# Side-chain swaps in a nanobody designed against a Bacteroidota plasmid stabilization protein

The starting design is a 121-residue nanobody (VHH) that lies across helices and strands of its target, a plasmid stabilization protein from Bacteroidota. All structures and binding effects described here are computed predictions, not experimental measurements.

Target sequence: MEITVLWSDSAISDLQDIHDYYLAKASLKVANKIVTYIVDKSLLLSKNPRIGQTETLLKHKKEEIRYLVEGNYKIVYVIEGQIVFIATIFDCRQDPNKLAKKKI

Starting binder sequence: QVQLVESGGGLVQPGGSLRLSCAASGFSFRFSTMYWVRQPPGKGLEWVSGIVIVTGQTIYADSVEGRFTIIRDNDKKMVYLQMTSLKTEDTAVYYCAKGKFDRDRPEIDYEGQGTQVTVSS

Here is the predicted structure of the unmutated complex.
């Protein structure tokens, strides 16, 4: 049975923030490319949801939380049965405690 | 101001097809989650289908999976619902909706005025 990859509203908002940042700081072409790379990386999870690494900052939580890396970003996701839920797109250059405090 | 305008409803025989349209404006369409919901006569709202616009990921209620297809057009800011193999139980007012999709349950923030679909012999 194939895994469904779904995105939280928070993760979609994170993508929009990333797009807006690179649109302002570089170009539309760069902004679109970065968003595309993040989305395409997440689609790998539909075939194998456990290819990402366990997110140790969130290991105390009840859910199985993992991440993939694309550029400077962690694609943080939760595995719940036949669903992978993309919870947040986190900039690795930030204080990692910001991720530990996020409500996922 | 968020505006959602549905069209394409009508009267159709069982087994028939219809395509509903939703024109969206007033928000960041690309970075939104869009839904079709419906209200059968004398009943509450039921969700039908959803799509994350930026990723193209879709979800369907069990009752419509395999018969209905949700379609996005980001350039035109349009969402469609292609309905086939229609049944009398599909009779409802169909609404285009904008909402949130978190792990617990979808939330509908805005909906249009609706378009009537009637499936009858």
């Amino acid at each position: 049975m194939e895994i469904t990859v779904l995105w939280s509203d928070s993760a979609i908002s994170d993508l929009q923030d990333i797009h807006d940042y690179y649109l302002a700081k570089a170009s539309l072409k760069v902004a679109n490319k970065i968003v595309t790379y993040i989305v395409d990386k997440s689609l790998l999870l539909s075939k194998n949801p456990r290819i990402g690494q366990t997110e140790t900052l969130l290991k105390h939580k009840k859910e199985e939380i993992r991440y993939l890396v694309e550029g400077n970003y962690k694609i943080v996701y939760v595995i719940e049965g036949q669903i992978v839920f993309i919870a947040t797109i986190f900039d690795c250059r930030q204080d990692p405690n910001k991720l530990a405090k996020k409500k996922i | 101001q968020v505006q959602l305008v549905e069209s394409g409803g009508g009267l159709v025989q069982p087994g028939g097809s219809l395509r509903l349209s939703c024109a969206a404006s007033g928000f960041s369409f690309r970075f939104s989650t869009m839904y079709w919901v419906r209200q059968p006569p004398g009943k509450g709202l039921e969700w039908v289908s959803g799509i994350v616009i930026v990723t193209g990921q879709t979800i369907y209620a069990d009752s419509v999976e395999g018969r209905f297809t949700i379609i996005r057009d980001n350039d035109k800011k349009m969402v469609y619902l292609q309905m086939t193999s229609l049944k009398t139980e599909d009779t409802a007012v169909y609404y285009c909706a904008k909402g949130k999709f978190d792990r617990d349950r979808p939330e509908i923030d805005y909906e249009g005025q609706g378009t009537q679909v009637t499936v009858s012999s």

Residues are numbered sequentially along each chain, not by an antibody scheme. On the helical side, binder Arg30 hydrogen-bonds to target Asn32, and binder Phe31 rests against target Ile12, Leu15, Gln16 and His19. Binder Val52 and Val54 meet target Ile12 and Leu15, respectively, while binder Thr55 lies against target Trp7 and Val39. Binder Gln57 and Ile59 follow the target's first strand at Val5 and Leu6.

In the binder's third antigen-binding loop, Lys100, Phe101 and Asp102 all engage target Asp9, and Phe101 also covers target Leu6 and Phe85. Binder Arg103 forms salt bridges with target Glu63 and Glu80, lies along target Val78 and Phe85, and hydrogen-bonds to the backbone of target Ile104.

Every swap is made in the binder, on the running best, which at first is the starting design.

## Trial 1. Lys100 to His

Lys100 to His versus the running best is a tie in predicted binding. Histidine leans on target Asp9 as lysine does, although binder Phe101 loses its contact with target Leu6. Since histidine is mostly uncharged at neutral pH, a full positive charge may be unnecessary here. The starting design remains the running best.

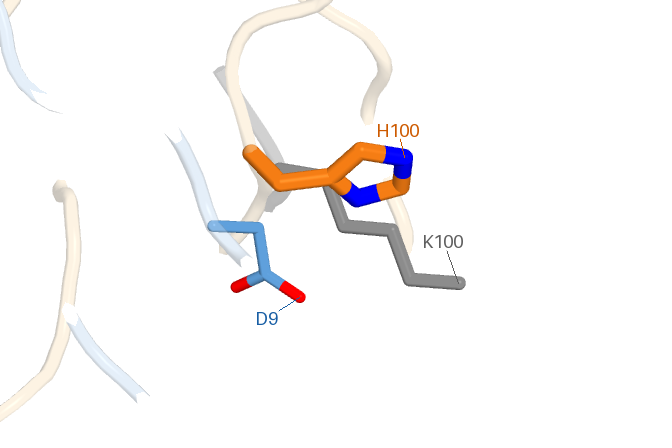
Lys100 to His beside target Asp9, with the old side chain in gray, the new one in orange and the target residue in blue. Here and below, any dashes link polar atoms that lie close in one sampled model; the text goes by what most predictions agree on, which may be fewer bonds.

## Trial 2. Val52 to Met

The Val52 to Met variant is set against the running best, and its predicted binding is inferior. Valine sits against Ile12 on a target helix, whereas the variant has no dependable placement on the target. Both side chains are hydrophobic, so methionine's longer, unbranched shape is a plausible cause. Val52 stays.

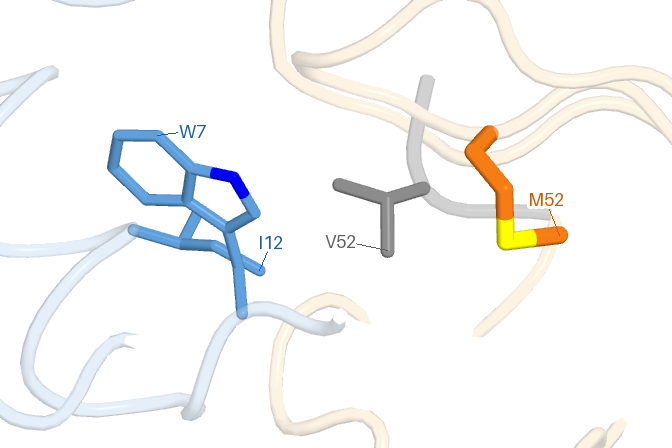
Val52 to Met, with target Trp7 and Ile12.

## Trial 3. Thr55 to Tyr

The predicted effect of Thr55 to Tyr is weaker binding. Threonine fits where target Trp7, on a strand, adjoins target Val39, on a helix. With tyrosine, the binder's position becomes uncertain, perhaps because this junction has little room for an aromatic ring. The swap is dropped.

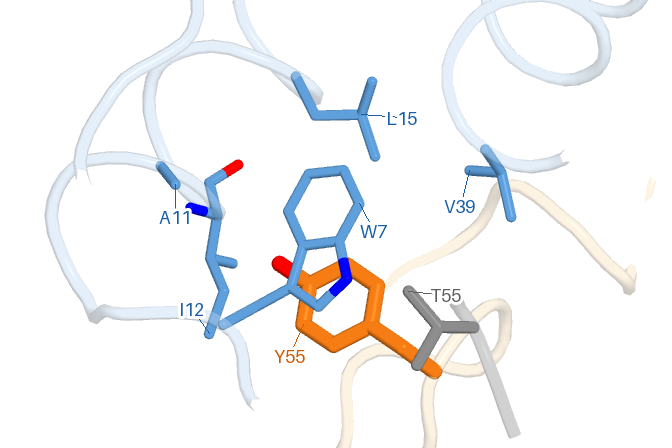
Thr55 to Tyr among target Trp7, Ala11, Ile12, Leu15 and Val39.

## Trial 4. Phe31 to Val, Val52 to Gln and Arg103 to Tyr

If the binder acquires Phe31 to Val, Val52 to Gln and Arg103 to Tyr, the complex is expected to be less stable. Originally, Phe31 and Val52 cover the target helix around Ile12, and Arg103 pairs with target Glu63 and Glu80. The variant has no well-defined docking arrangement. It gives up a ring, a hydrophobic contact and a charge together, so no single swap can be blamed, and none is kept.

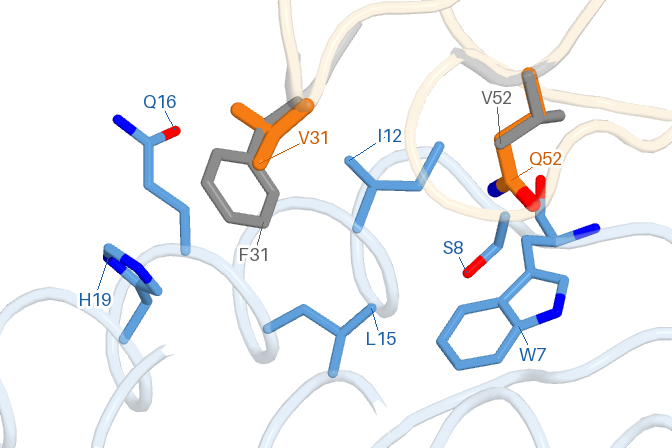
Phe31 to Val and Val52 to Gln, overlaid on the earlier pose, with target Trp7, Ile12, Leu15, Gln16 and His19.

## Trial 5. Phe31 to Asp

The Phe31 to Asp swap hurts predicted binding. The phenyl ring spreads over target Ile12, Leu15, Gln16 and His19, and without it the binder cannot be reliably placed. A short, charged side chain probably covers this partly hydrophobic surface poorly and is costly to remove from water. Phe31 is retained.

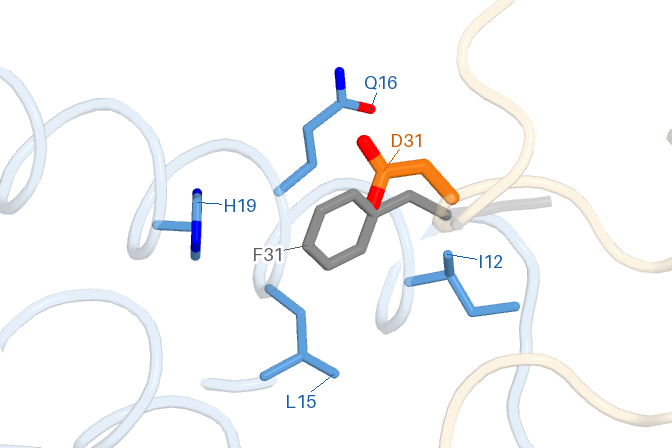
Phe31 to Asp, overlaid on the earlier pose, with target Ile12, Leu15, Gln16 and His19.

## Trial 6. Thr33 to Trp, Val52 to Tyr and Gly99 to Tyr

For Thr33 to Trp, Val52 to Tyr and Gly99 to Tyr versus the running best, the predicted binding advantage goes to the running best. Before the swaps, Val52 rests on target Ile12, Thr33 grazes the same residue, and Gly99 only brushes target Asp9. Afterward, no clear binding mode emerges. The added rings may crowd the interface, though their separate effects are unknown. All are discarded.

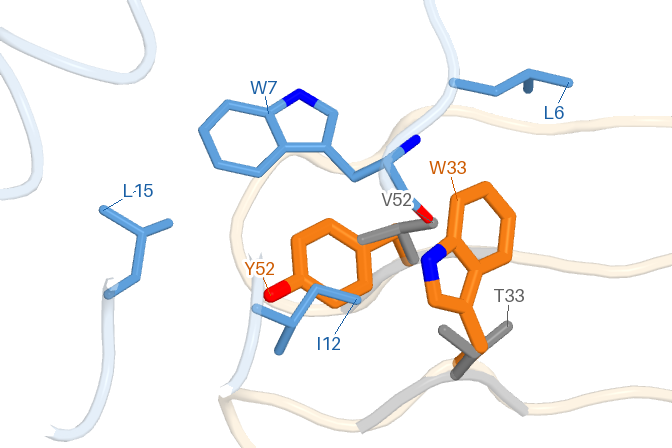
Val52 to Tyr and Thr33 to Trp, overlaid on the earlier pose, with target Leu6, Trp7, Ile12 and Leu15.

## Trial 7. Gly99 to Asp

Set against the running best, the Gly99 to Asp variant shows inferior computed binding. Glycine lies just within reach of target Asp9, and the variant's orientation on the target is unresolved. Repulsion between the aspartates could be responsible, as could a need for glycine's small size or backbone freedom. Gly99 stays.

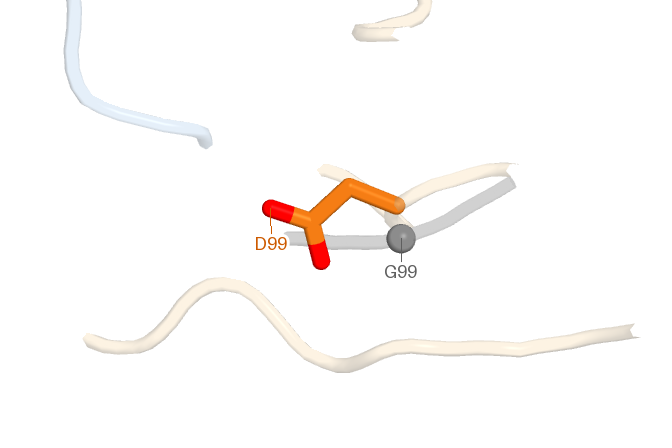
Gly99 to Asp, overlaid on the earlier pose, with no target residue close enough to draw.

## Trial 8. Asp104 to Ser

The expected effect of Asp104 to Ser is stronger binding. Neither side chain makes a lasting contact with the target, and binder Phe31 loses its contact with target Ile12, so the contacts do not explain the gain. Removing a negative charge from a loop that faces acidic target residues may help. The variant becomes the running best.

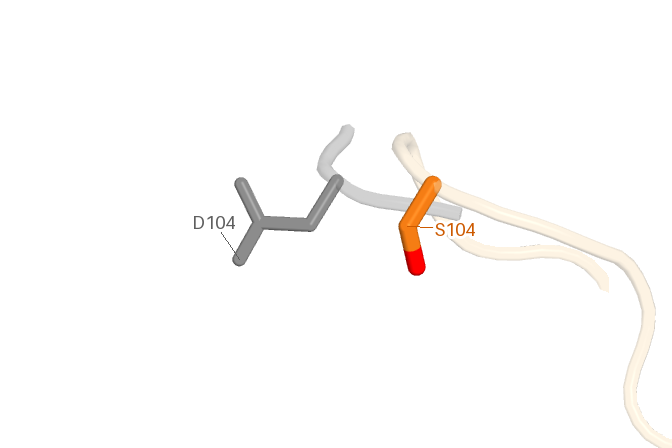
Asp104 to Ser, with no target residue near enough to be shown.

## Trial 9. Val52 to Ile

Once the binder acquires Val52 to Ile, the complex is predicted to be far more stable. Where valine touches target Ile12, isoleucine settles against Leu6 and Trp7 on the target's first strand, and binder Gln57 gains a contact with target Thr4. The extra carbon appears to improve the fit along this strand while preserving the branching that methionine lacks. This variant, carrying Ile52 and Ser104, is the new running best.

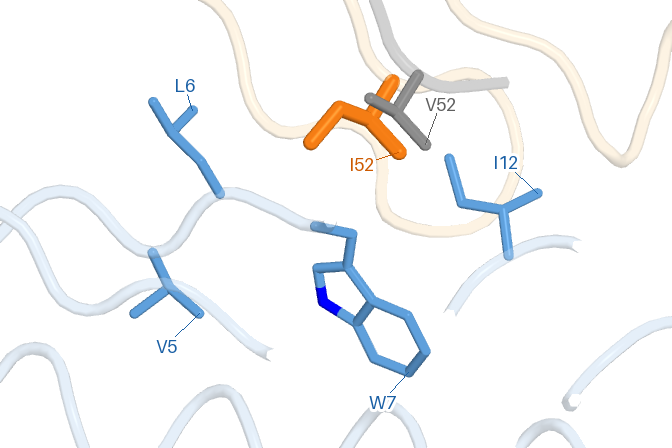
Val52 to Ile, with target Val5, Leu6, Trp7 and Ile12.

## Trial 10. Phe31 to Met

The Phe31 to Met swap greatly hurts modelled binding. Methionine still meets target Leu15, Gln16 and His19, but the binder shifts. Its Ile52 leaves target Leu6 and Trp7 for Ile12, and its Arg30 hydrogen-bonds to target Thr36 while merely resting against Asn32. The rigid ring may therefore help seat the whole binder. Phe31 is kept.

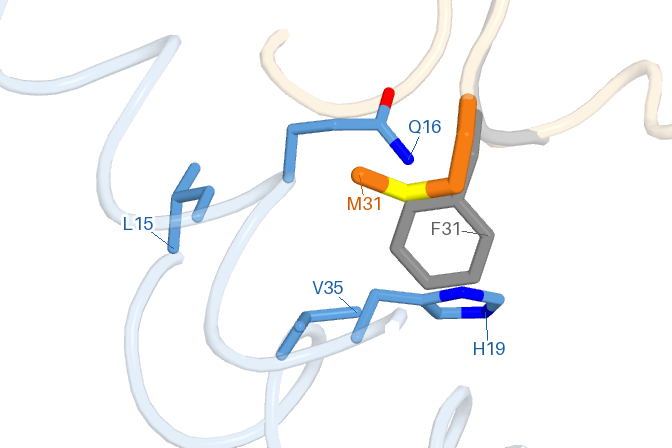
Phe31 to Met, with the old binder overlaid on the new pose, beside target Leu15, Gln16, His19 and Val35.

## Trial 11. Arg103 to Gln

Arg103 to Gln versus the running best gives a large predicted binding advantage to the running best. There, arginine makes salt bridges with target Glu63 and Glu80, lies on target Phe85 and hydrogen-bonds to the backbone of target Ile104. The variant finds no convincing position on the target. Shorter and neutral, glutamine cannot form salt bridges, which probably contributes to the loss. Arg103 stays.

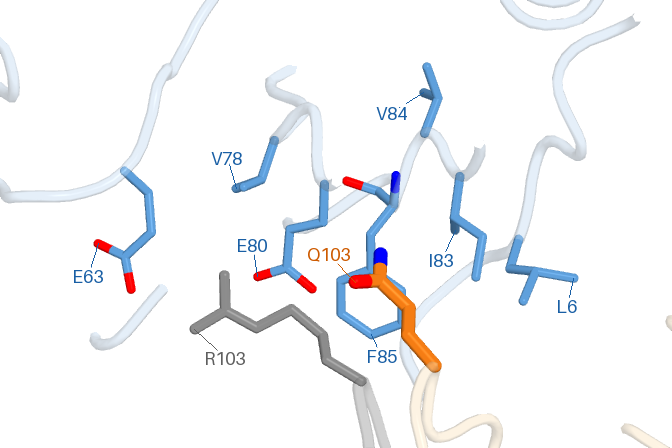
Arg103 to Gln, overlaid on the earlier pose, with target residues including Glu63, Val78, Glu80 and Phe85.

## Trial 12. Phe31 to Asp

The Phe31 to Asp variant is now set against a running best containing Ile52 and Ser104, and its predicted binding is far inferior. Removing the ring from target Leu15, Gln16 and His19 again leaves the docking uncertain. The improvements elsewhere do not seem to make up for a carboxylate at this helix face, and the swap is rejected.

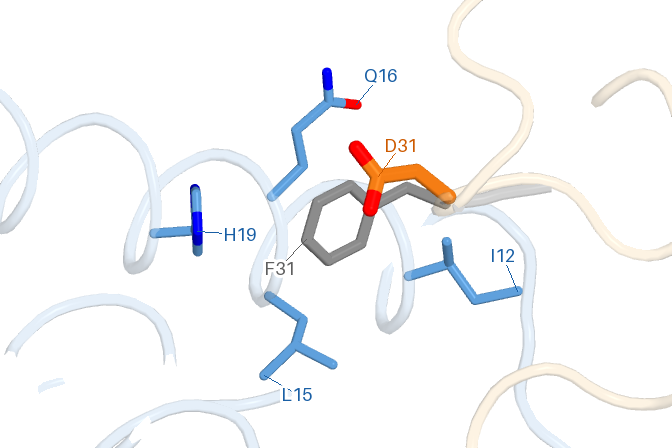
Phe31 to Asp, superposed on the earlier pose, beside target Ile12, Leu15, Gln16 and His19.

## Trial 13. Arg30 to Leu, Thr33 to Ile and Ile52 to Thr

The computed effect of Arg30 to Leu, Thr33 to Ile and Ile52 to Thr is much weaker binding. Arginine's hydrogen bonds to target His19 and Asn32 give way to glancing leucine contacts, and binder position 33 loses its light touch on target Ile12. Thr52 abandons target Leu6 and Trp7 and only skims Val5. Binder Val54 and Gln57 also disengage from target Leu15 and Thr4, respectively. Both helix and strand contacts suffer, but the loss cannot be divided among the swaps. None is carried forward.

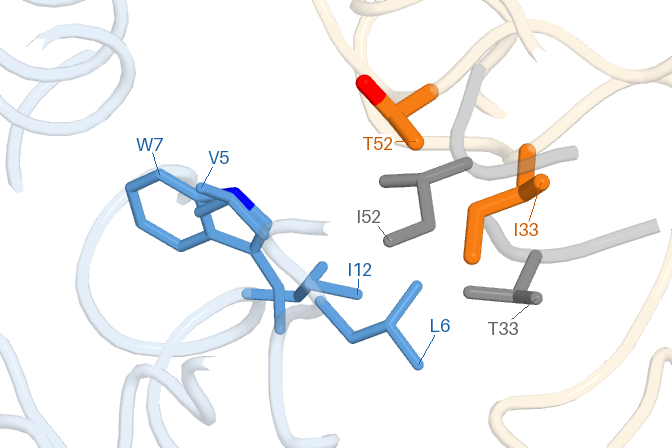
Ile52 to Thr and Thr33 to Ile, with target Val5, Leu6, Trp7 and Ile12.

## Trial 14. Thr33 to Tyr

If the binder acquires Thr33 to Tyr, the modelled complex is far less stable. Threonine grazes target Ile12, and tyrosine makes no persistent target contact. This small difference does not explain so large a loss, although the ring might disturb the binder's own loops. Thr33 remains.

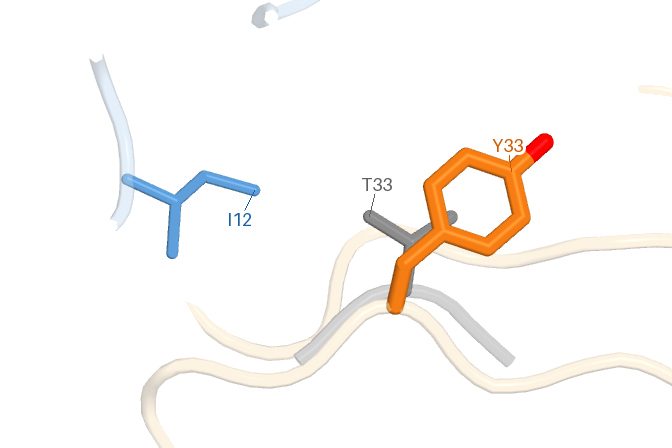
Thr33 to Tyr, with target Ile12.

## Trial 15. Lys100 to Thr

The Lys100 to Thr swap severely hurts predicted binding. Threonine keeps the contact with target Asp9, while neighboring binder Phe101 comes away from target Phe85. Unlike lysine and histidine, threonine branches next to the backbone and might alter the loop's shape, but the contacts alone leave the size of the effect unexplained. The running best is unchanged.

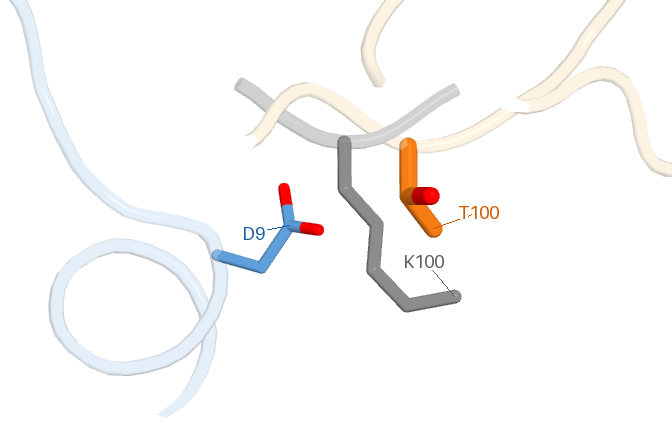
Lys100 to Thr, with target Asp9.

## Trial 16. Ser28 to Asp, Phe101 to Tyr and Arg103 to Lys

For Ser28 to Asp, Phe101 to Tyr and Arg103 to Lys versus the running best, the computed binding advantage lies heavily with the running best. Asp28 turns a faint contact with target Gln16 into a hydrogen bond. Tyr101 keeps target Phe85 and makes a backbone hydrogen bond with target Asp9, but loses target Leu6. Lys103 also keeps Phe85, yet lacks arginine's salt bridges and its hydrogen bond to target Ile104.

Elsewhere, binder Ile52 gains target Ile12 and binder Gln57 loses target Thr4. Positive charge alone seems insufficient to reproduce arginine's contacts, though no swap is isolated here. All are dropped.

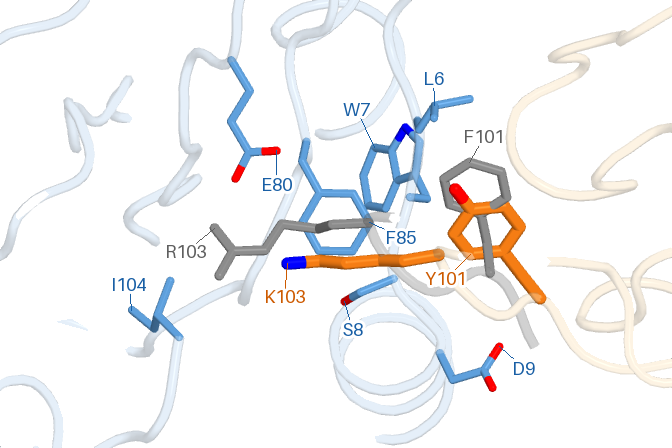
Phe101 to Tyr and Arg103 to Lys, with target residues including Leu6, Asp9, Glu80, Phe85 and Ile104.

## Trial 17. Lys100 to His, Ser104 to Thr and Glu107 to Val

The variant with Lys100 to His, Ser104 to Thr and Glu107 to Val is set against the running best, and its predicted binding is superior. His100 preserves the contact with target Asp9. Thr104 reaches target Ile83, where serine has no stable partner, and binder position 107 makes no regular target contact before or after. Binder Arg103 adds packing against target Glu80, while binder Phe101 loses target Phe85.

Threonine's methyl group may suit the hydrophobic Ile83, and shedding another negative charge may help, but the gain belongs to the set. All three swaps enter the running best.

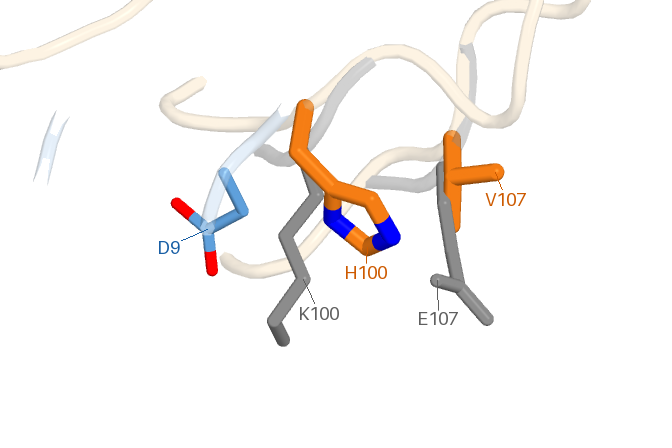
Lys100 to His and Glu107 to Val, with target Asp9.

## Trial 18. Phe101 to Tyr

The predicted effect of Phe101 to Tyr is much weaker binding. Phenylalanine rests on target Leu6, whereas the tyrosine variant has no trustworthy bound arrangement. The only addition is a hydroxyl, which may lack room or a polar partner on this hydrophobic patch and could also have contributed to the loss in trial 16. Phe101 is retained.

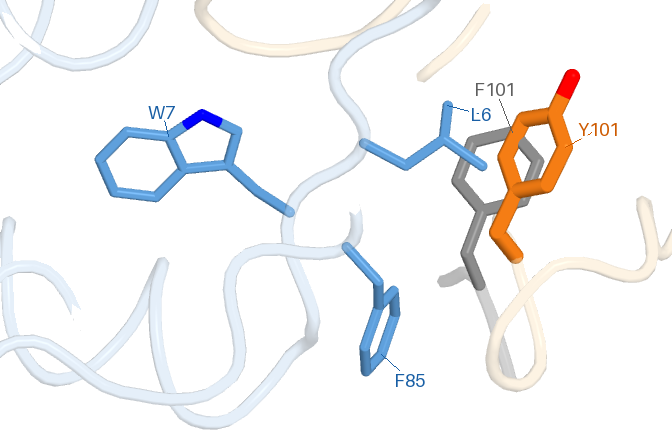
Phe101 to Tyr, with target Leu6, Trp7 and Phe85.

## Trial 19. Ile52 to Trp

Should the binder acquire Ile52 to Trp, the complex is expected to be far less stable. Isoleucine fits against target Leu6 and Trp7, but with tryptophan the binder's placement is in doubt. The indole is probably too large for a site that favors compact hydrophobic side chains. Ile52 stays.

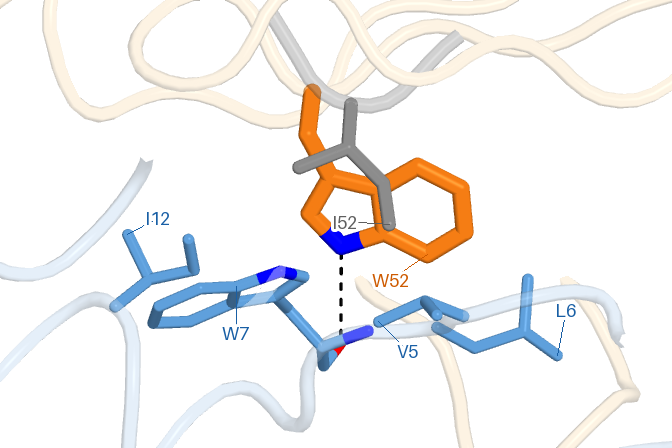
Ile52 to Trp, with target Val5, Leu6, Trp7 and Ile12.

## The final design

The best design overall comes from trial 17. It differs from the start by Val52 to Ile, Lys100 to His, Asp104 to Thr and Glu107 to Val. Its predicted binding is far better than that of the starting design, and its modelled interface is well defined.

Final binder sequence: QVQLVESGGGLVQPGGSLRLSCAASGFSFRFSTMYWVRQPPGKGLEWVSGIIIVTGQTIYADSVEGRFTIIRDNDKKMVYLQMTSLKTEDTAVYYCAKGHFDRTRPVIDYEGQGTQVTVSS

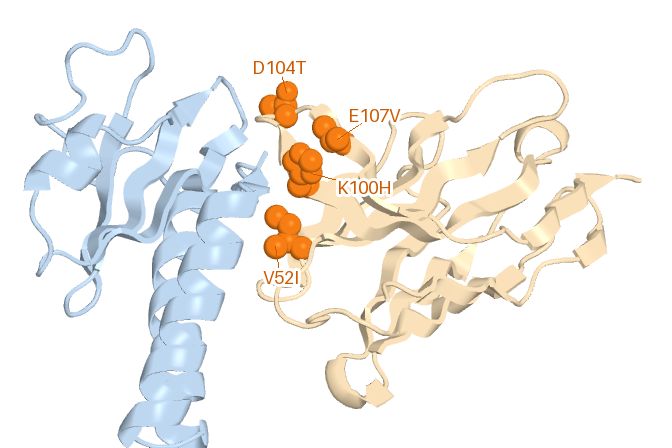
The whole final complex, with the target in pale blue, the binder in pale orange and side chains that differ from the start as orange spheres.

## What this target wants from a binder

The predictions favor closely fitted hydrophobic side chains together with a well-placed arginine. In the binder, that means phenylalanine at 31 against target Leu15, Gln16, His19 and Val35, isoleucine at 52 against target Leu6 and Trp7, and phenylalanine at 101 on target Leu6. Arginine at 103 supplies the charge and reach for target Glu63 and Glu80.

Around these anchors, the predictions favor small binder residues at 33, 55 and 99, and lysine or histidine at 100 beside target Asp9. At binder position 104 they favor a small neutral residue, with threonine able to touch target Ile83. Binder Arg30 adds hydrogen bonds to target His19 and Asn32, although neither it nor binder Val107 is tested alone.

The predictions disfavor aspartate at binder positions 31, 99 and 104, methionine at 31 or 52, large rings at 33, 52 or 55, threonine at 100 and glutamine at 103. Even conservative swaps call for care: one added carbon at 52 greatly strengthens predicted binding, while one added hydroxyl at 101 greatly weakens it.